The target is a bacterial cytoplasmic protein, or possibly one domain of it, and the binder is an antibody Fv with a heavy chain (HC) and a light chain (LC).

Target sequence: MWIGCLEIELYLPGINSLKEKRVILKSIKSKLRAKYNVGVAEIGDNDKWQRAVLGIVGISNDRREINSQLDQILNWLDKEREFDILDYEVKFY

Starting Fv: VH: DVQLVESGGGLVQPGGSLRLSCTVSGITIRYRVFTWVRQAPGKGLEYIGYIFGGDNPYYADSVKGRFTISKDTSKNTVYLQMNSLRAEDTAVYYCARYRRYYSELSLWGQGTLVTVSS VL: DIQMTQSPSTLSASVGDRVTITCQSSQNIYDNKYLSWYQQKPGKAPKLLIYWAKILQSGVPSRFSGSGSGTEFTLTISSLQPDDFATYYCAGAYDDNPITFGQGTKLEIK

Co-folded model of the target and the binder:
């Protein structure tokens, strides 16, 4: 059994409040859970309106399947116009 | 294994220019933050700046206006363009992986020496 | 712009000694998230020891520990080994600002 974790830092330049940030993040988390078999949580920068850190976790018998899935998620996030990817890291357990 | 390899250091005259390269292997530089740190002989570490998304949000005051950080994702390489060099820019220049979530420099290259002298 | 001040600048000690290096920041380090410690040996690049003030990097011996909060942080080596004689740097950040290094502490054989 493999657990893969993707840690992603996002920049949201077009928002002006924590309320706007929460709406965008709620939408992202909902879409990720609907499209992928993953858990999603905001793990950092909760009090900053233009920054967010997401933790995304998946499970599989196959490490390559998790790696491919996390890669698809990263590419999907990159296509969004409301934020930029600042940094990311992938870990396996 | 992830490796960072700096190159392009050498001897240059005051007022000259030099471009350093940091070639990264084992990971892609796209969507990841890399930084430059320098160390003058016998001195401590000095943060130069970093780049993300093709923009350079921060430079140390000592180099602002003279140094430019850029990257080429197709070559998996980060650059430091140094212009209007001064004797006090003499240092070993390190490339490092900056993990912003942890506020840490987790991986370092071996460094490349830049000497600014007549 | 955060300032990081280390003390002492130089520390002499013997193998087996317990040593403590202090790092003072000019502003609070929020939740300790922006404080890290590095070891550097002559002619080599720095090596990350501790991040988030107290979390050991993978592969770092358990004799190293970090503590502190707010504006004052410490690195402790519980029983010095020959491999531990080096220069040590703290690095900190305030909010979204980039990392600032302390001036360094040279740990020498007594």
């Amino acid at each position: 059994m493999w657990i893969g974790c993707l840690e992603i830092e996002l920049y949201l330049p077009g928002i002006n409040s924590l309320k706007e940030k929460r709406v965008i993040l709620k939408s992202i988390k909902s879409k990720l859970r609907a499209k992928y078999n993953v858990g999603v949580a905001e793990i950092g920068d909760n009090d900053k309106w233009q920054r967010a850190v997401l933790g995304i976790v998946g499970i599989s018998n196959d490490r390559r399947e998790i790696n491919s899935q996390l890669d698809q998620i990263l590419n999907w996030l990159d296509k969004e116009r409301e934020f930029d990817i600042l940094d990311y890291e992938v870990k396996f357990y | 294994d992830v490796q960072l390899v700096e190159s392009g250091g050498g001897l240059v005259q005051p007022g000259g220019s030099l471009r350093l390269s940091c070639t990264v292997s084992g990971i892609t530089i796209r969507y990841r933050v890399f930084t430059w740190v320098r160390q003058a002989p016998g001195k401590g570490l000095e943060y130069i700046g970093y780049i993300f998304g093709g923009d350079n949000p921060y430079y140390a005051d000592s180099v602002k206006g003279r140094f430019t950080i850029s990257k080429d994702t197709s070559k998996n390489t980060v650059y430091l363009q140094m212009n209007s060099l001064r004797a006090e820019d003499t240092a070993v220049y390190y490339c490092a992986r900056y993990r912003r979530y942890y506020s840490e420099l987790s991986l370092w290259g071996q460094g490349t020496l830049v000497t600014v002298s007549s | 712009d955060i300032q990081m001040t280390q003390s002492p600048s130089t520390l002499s000690a013997s193998v087996g000694d317990r040593v403590t290096i202090t790092c003072q920041s000019s502003q609070n380090i929020y939740d300790n998230k922006y404080l890290s410690w590095y070891q550097q040996k002559p002619g080599k690049a720095p090596k990350l020891l501790i991040y988030w003030a107290k979390i050991l990097q993978s592969g770092v011996p358990s004799r190293f520990s970090g503590s502190g909060s707010g504006t004052e942080f410490t690195l402790t080596i519980s029983s010095l080994q020959p491999d531990d004689f080096a220069t040590y740097y703290c690095a900190g950040a305030y909010d979204d600002n980039p990392i600032t290094f302390g001036q360094g502490t040279k740990l020498e054989i007594k």

The site centers on the target's strand from Asp84 to Val90, where acidic and hydrophobic side chains mingle. It also takes in strand residues such as Glu7, Glu9, Ile43, Arg51 and Val53, helical Asp78, and a loop carrying Lys48. Binder residues are marked HC or LC and numbered sequentially along each chain, while unmarked residues belong to the target.

All structures and effects described here come from computational prediction, not from measurement. Each variant is compared with the baseline, the best design up to that point.

## Variant 1: HC F52L

The predicted effect of F52L, in CDR-H2, is positive. HC Phe52 packs against Leu86, and leucine keeps that contact. A smaller aliphatic side chain may fit this hydrophobic partner more comfortably than a flat ring, although the contacts alone do not explain the gain. The mutation enters the baseline.

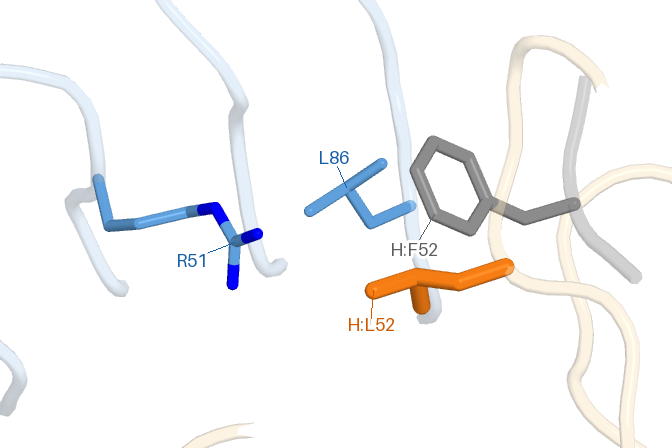
HC F52L near the target's Arg51 and Leu86, with the old side chain in gray, the new one in orange and target residues in blue. Only one of the repeated predictions is pictured each time, with dashes for its possible hydrogen bonds; some don't hold up in repeat predictions, and the text doesn't count them.

## Variant 2: HC Y31V

Y31V, in CDR-H1, is computed to be strongly unfavorable. HC Tyr31 hydrogen-bonds to Asp78, packs against Asp78, Ile85 and Tyr88, and pairs its backbone with that of Tyr88. With valine, the complex cannot be modelled reliably. Valine has neither the reach nor the hydroxyl to bridge helix and strand, which probably accounts for the loss. Tyrosine stays.

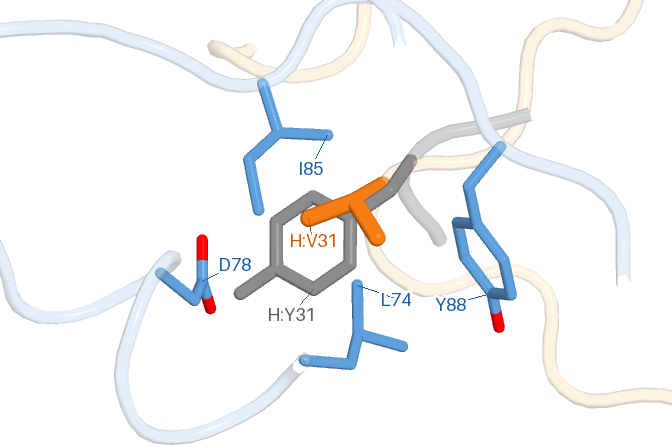
HC Y31V with the target's Leu74, Asp78, Ile85 and Tyr88.

## Variant 3: HC Y98T

In CDR-H3, Y98T has a large negative predicted effect. HC Tyr98 only grazes Asp87, yet the threonine variant has no dependable binding geometry. So faint a contact does not explain the result. The ring may instead support the loop that presents the neighboring HC Arg97 and HC Arg99. The baseline is unchanged.

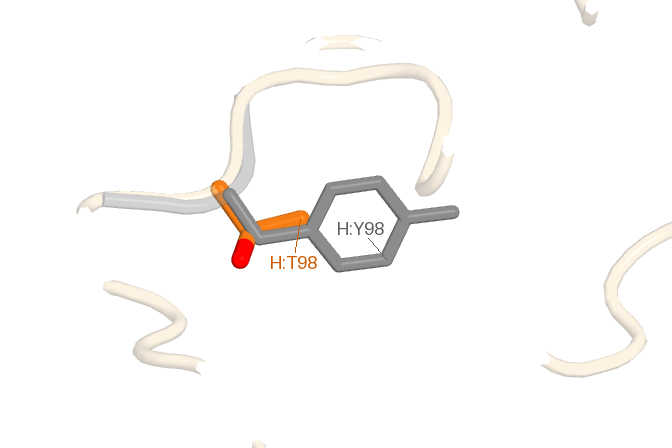
HC Y98T, laid onto the earlier design's pose, with no target residue close enough to be drawn.

## Variant 4: HC Y98P

Y98P, at the same position, is computed to be highly unfavorable. Again little direct contact is at stake, and again the placement of the Fv becomes uncertain. Proline restricts the backbone and removes its amide hydrogen, but threonine does neither and also fares badly. Loss of the tyrosine side chain is therefore the likelier common cause, and it is retained.

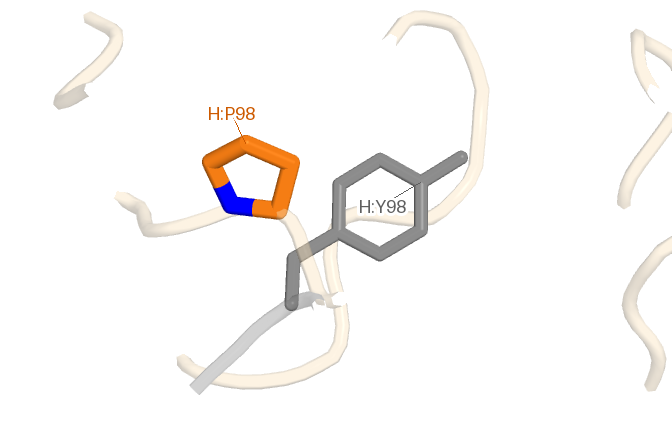
HC Y98P, with no target residue close enough to be drawn.

## Variant 5: HC Y101L

For Y101L, in CDR-H3, the predicted effect is negative. HC Tyr101 lies against Glu7, Ile43 and Val53. Leucine keeps Glu7 and Val53 but trades Ile43 for Tyr88 and Glu89. Elsewhere, the backbone hydrogen bonds from HC Tyr31 to Tyr88 and from HC Val33 to Asp87 disappear, as does the packing of HC Tyr102 on Glu7. The broad ring seems to help seat the whole Fv in a way leucine cannot. The mutation is dropped.

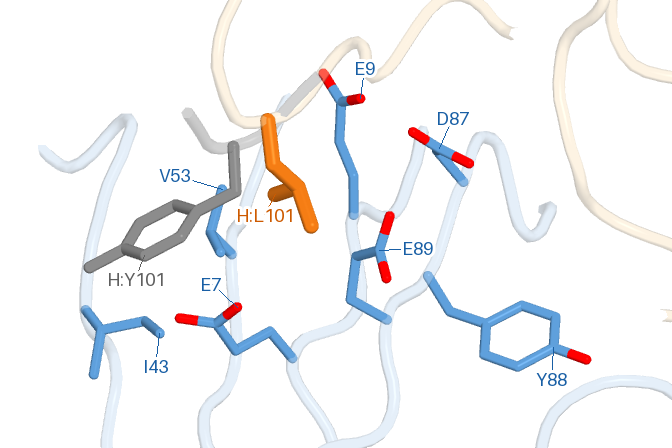
HC Y101L with the target's Glu7, Glu9, Ile43, Val53, Asp87, Tyr88 and Glu89.

## Variant 6: HC R97K

R97K, in CDR-H3, is computed to be very unfavorable. HC Arg97 forms salt bridges with Asp87 and Glu89 and donates a hydrogen bond to the Tyr88 backbone. Lysine preserves the charge but yields no trustworthy model of the complex. The site probably needs the planar guanidinium group, which can serve several acceptors at once over a wider span than an ammonium group. Arginine remains.

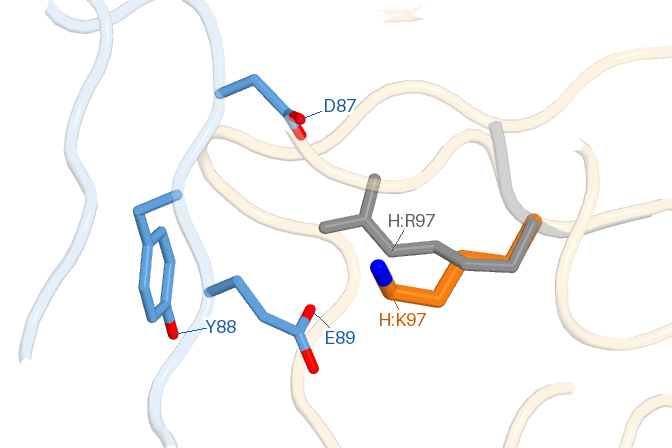
HC R97K, laid onto the earlier design's pose, with the target's Asp87, Tyr88 and Glu89.

## Variant 7: HC G54N

The predicted effect of G54N, in CDR-H2, is strongly positive. HC Gly54 has no persistent contact with the target. Asparagine hydrogen-bonds to Asp84, packs against Asp84 and Leu86, and forms a backbone-to-backbone hydrogen bond with Ile85. Next door, HC Gly53 gains a similar bond with Leu86, while that between HC Tyr31 and Tyr88 is lost.

CDR-H2 now pairs with the target strand much as in a β-sheet. The side-chain amide, a good donor to a carboxylate, plausibly holds the loop in this register. G54N joins F52L in the baseline.

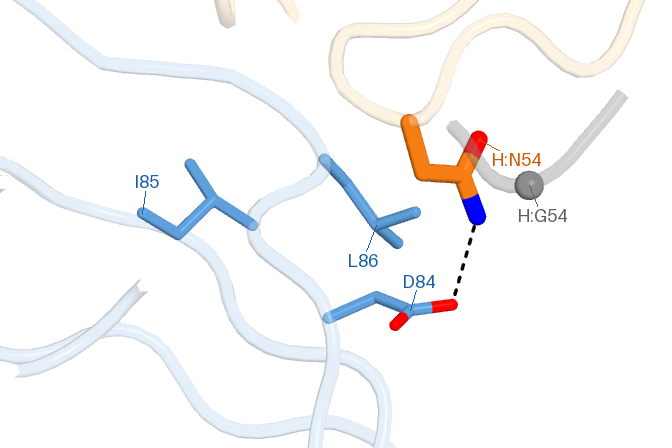
HC G54N, with the old binder laid onto the new pose, beside the target's Asp84, Ile85 and Leu86.

## Variant 8: HC V33S

V33S, in CDR-H1, is computed to be favorable. HC Val33 packs against Asp87 and hydrogen-bonds to it through its own backbone. Serine keeps that bond and replaces the packing with a hydrogen bond to the Leu86 backbone. A small hydroxyl likely suits these polar surroundings better than methyl groups do.

The neighbors adjust too. HC Arg32 gains a salt bridge with Glu89 and a hydrogen bond to the Tyr88 backbone. HC Arg99 pairs with Glu7 and moves away from the like-charged Lys91, while HC Arg100 loses its contacts with Asp87. The mutation is carried forward.

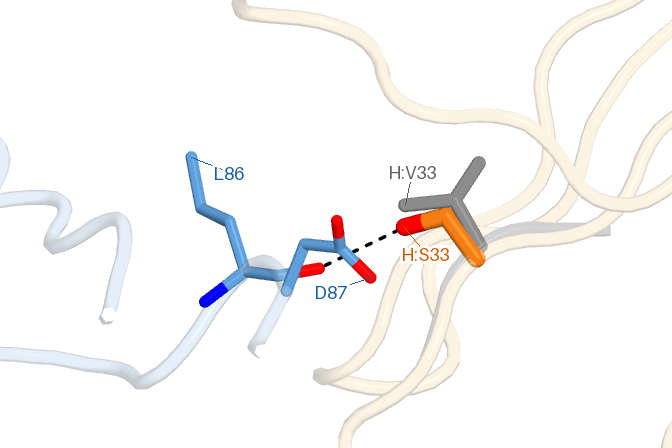
HC V33S with the target's Leu86 and Asp87.

## Variant 9: HC R32F

With R32F, in CDR-H1, the predicted effect is sharply negative. HC Arg32 packs against Tyr88, hydrogen-bonds to its side chain and backbone, and forms a salt bridge with Glu89. Phenylalanine keeps only the packing. HC Arg99 picks up a salt bridge with Glu89 but comes close to Lys91 again. The polar bonds appear to be the main value of this position, and the baseline keeps arginine.

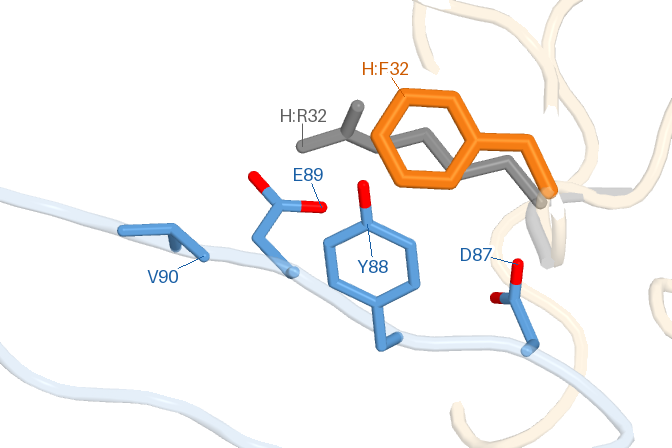
HC R32F with the target's Asp87, Tyr88, Glu89 and Val90.

## Variant 10: LC I55T

I55T, in CDR-L2, is computed to be essentially neutral. Neither side chain stays in touch with the target, so the change in polarity has little to act on. HC Tyr102 loses its packing on Glu7 at no evident cost. The mutation is not adopted.

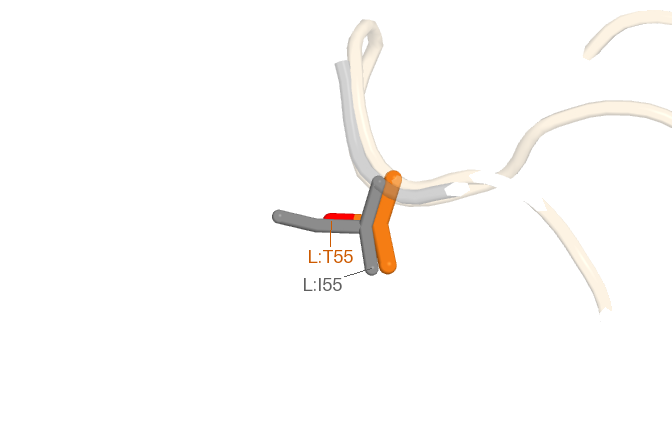
LC I55T, with no target residue close enough to be drawn.

## Variant 11: HC R100L

R100L, in CDR-H3, has a negligible predicted effect. HC Arg100 forms a salt bridge with Glu9 but sits near the like-charged Arg51. Leucine gives up both attraction and repulsion, packs against Glu9, Leu86 and Asp87, and makes a backbone hydrogen bond to Asp87.

Elsewhere, HC Tyr101 gains packing on Glu7 and Ile43, and HC Ser33 exchanges its bond to the Leu86 backbone for one to Asp87. The salt bridges from HC Arg32 to Glu89 and from HC Arg99 to Glu7 are lost. Gains and losses seem to cancel, and the baseline stands.

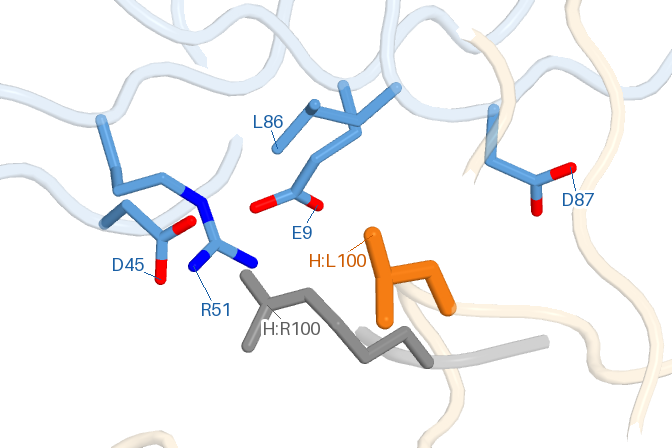
HC R100L with the target's Glu9, Asp45, Arg51, Leu86 and Asp87.

## Variant 12: LC D96E

The predicted effect of D96E, in CDR-L3, is neutral. In the baseline, LC Asp96 forms a salt bridge with Arg51. The longer glutamate keeps it, packs against Arg51 and also reaches Lys48. Such pairing of flexible side chains may be worth little where it competes with water. Aspartate is kept.

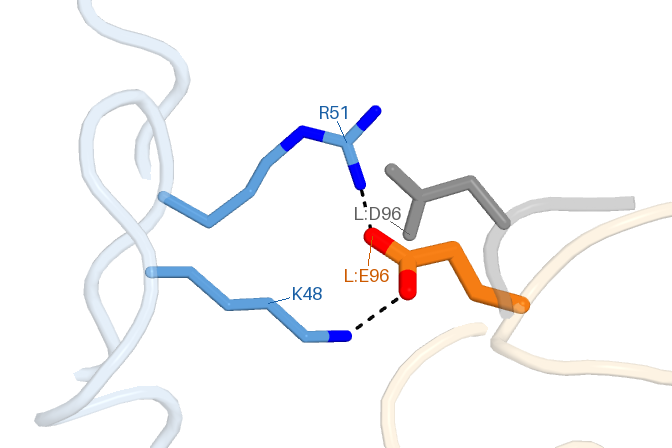
LC D96E with the target's Lys48 and Arg51.

## Variant 13: HC T28H

T28H, in CDR-H1, is computed to make little difference. HC Thr28 just brushes Tyr88, and histidine finds no lasting partner. The position appears peripheral, and the mutation is set aside.

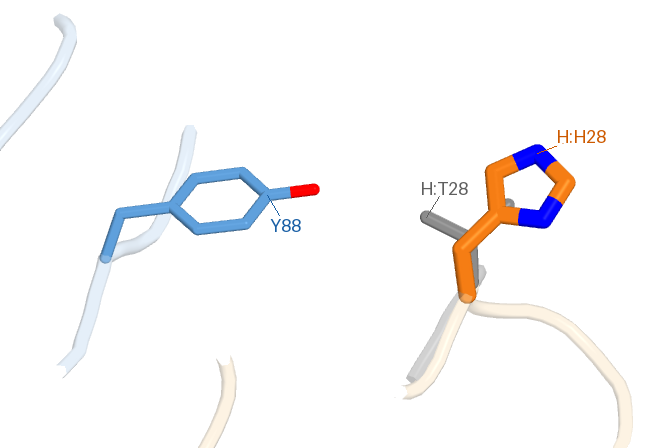
HC T28H with the target's Tyr88.

## Variant 14: HC G53M

In CDR-H2, G53M is computed to be markedly unfavorable. HC Gly53 pairs its backbone with that of Leu86, and with methionine the Fv has no reliably predicted position on the target. A side chain may crowd this close approach, or the loop may need backbone angles that glycine adopts most easily. Glycine stays.

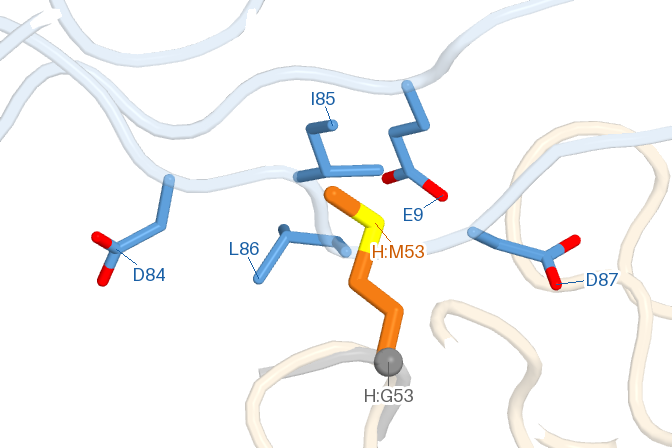
HC G53M, laid onto the earlier design's pose, with the target's Glu9, Asp84, Ile85, Leu86 and Asp87.

## Variant 15: LC D95E

For D95E, in CDR-L3, the predicted effect is close to none. LC Asp95 forms a salt bridge with Lys48, whereas glutamate holds no consistent contact. Since neither losing a bridge to Lys48 here nor gaining one through LC D96E matters much, this lysine seems a minor contributor. The baseline is unchanged.

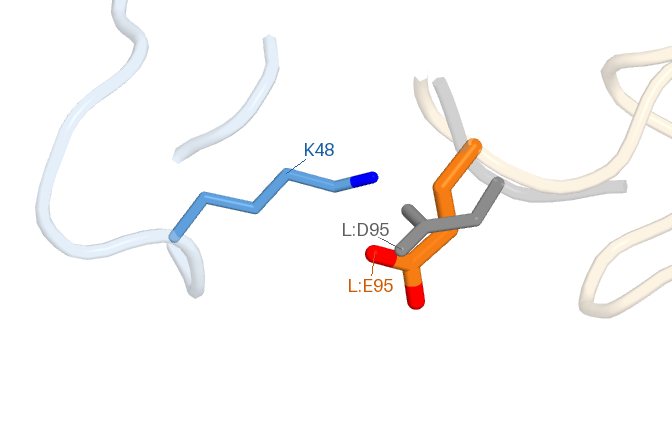
LC D95E with the target's Lys48.

## Variant 16: HC G53I

G53I, in CDR-H2, has a strongly negative predicted effect. In place of the close backbone pairing between HC Gly53 and Leu86, there is no dependable model of the complex. Both flexible methionine and β-branched isoleucine are poorly tolerated, which suggests a need for glycine's small size or backbone freedom. The mutation is discarded.

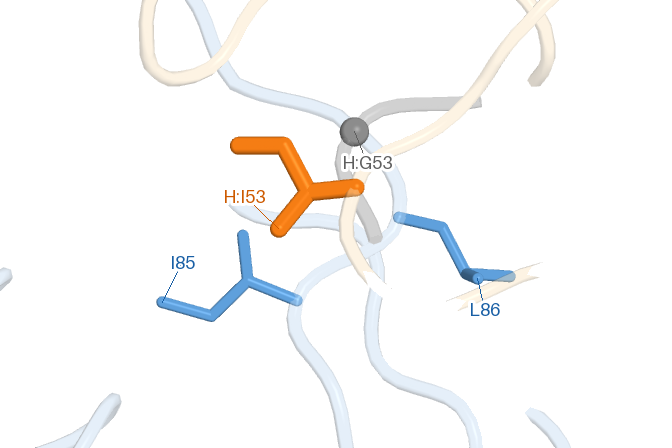
HC G53I, laid onto the earlier design's pose, with the target's Ile85 and Leu86.

## What the predictions favor

The best design carries HC V33S/F52L/G54N. It is computed to be far more favorable than the starting Fv, and its interface is modelled with confidence.

Final Fv: VH: DVQLVESGGGLVQPGGSLRLSCTVSGITIRYRSFTWVRQAPGKGLEYIGYILGNDNPYYADSVKGRFTISKDTSKNTVYLQMNSLRAEDTAVYYCARYRRYYSELSLWGQGTLVTVSS VL: DIQMTQSPSTLSASVGDRVTITCQSSQNIYDNKYLSWYQQKPGKAPKLLIYWAKILQSGVPSRFSGSGSGTEFTLTISSLQPDDFATYYCAGAYDDNPITFGQGTKLEIK

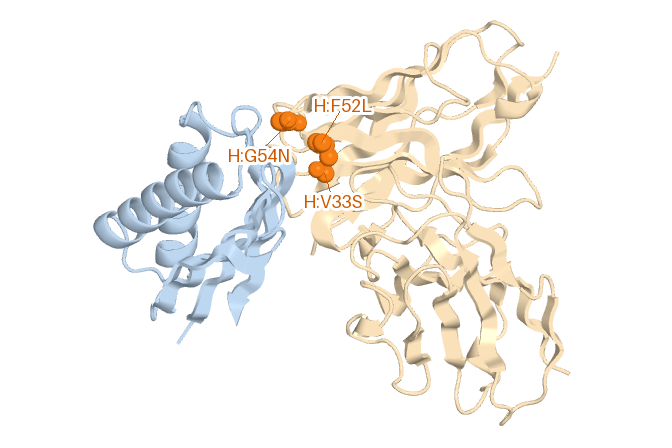
The whole final complex, with the target in pale blue, the binder in pale orange and the side chains that differ from the start as orange spheres.

The predictions favor a heavy chain that follows the target strand from Asp84 to Glu89, engaging backbone as well as side chains. In CDR-H2, this calls for leucine at HC 52 against Leu86, glycine at HC 53 for close backbone pairing, and asparagine at HC 54 to bond with Asp84. A small hydroxyl at HC 33 adds a bond to the same strand.

Around Asp87, Tyr88 and Glu89, the preference is for arginine at HC 32 and HC 97, supplying both charge and hydrogen bonds. Tyrosine is favored at HC 31 between helix and strand, at HC 101 over Val53, and at HC 98, where its role is probably structural. HC 28, HC 100, LC 55, LC 95 and LC 96 each tolerate the substitution tried without benefiting from it.

The changes to avoid, on these predictions, are bulk at HC 53, smaller nonaromatic residues in place of those tyrosines, a nonpolar ring at HC 32, and lysine as a stand-in for arginine at HC 97.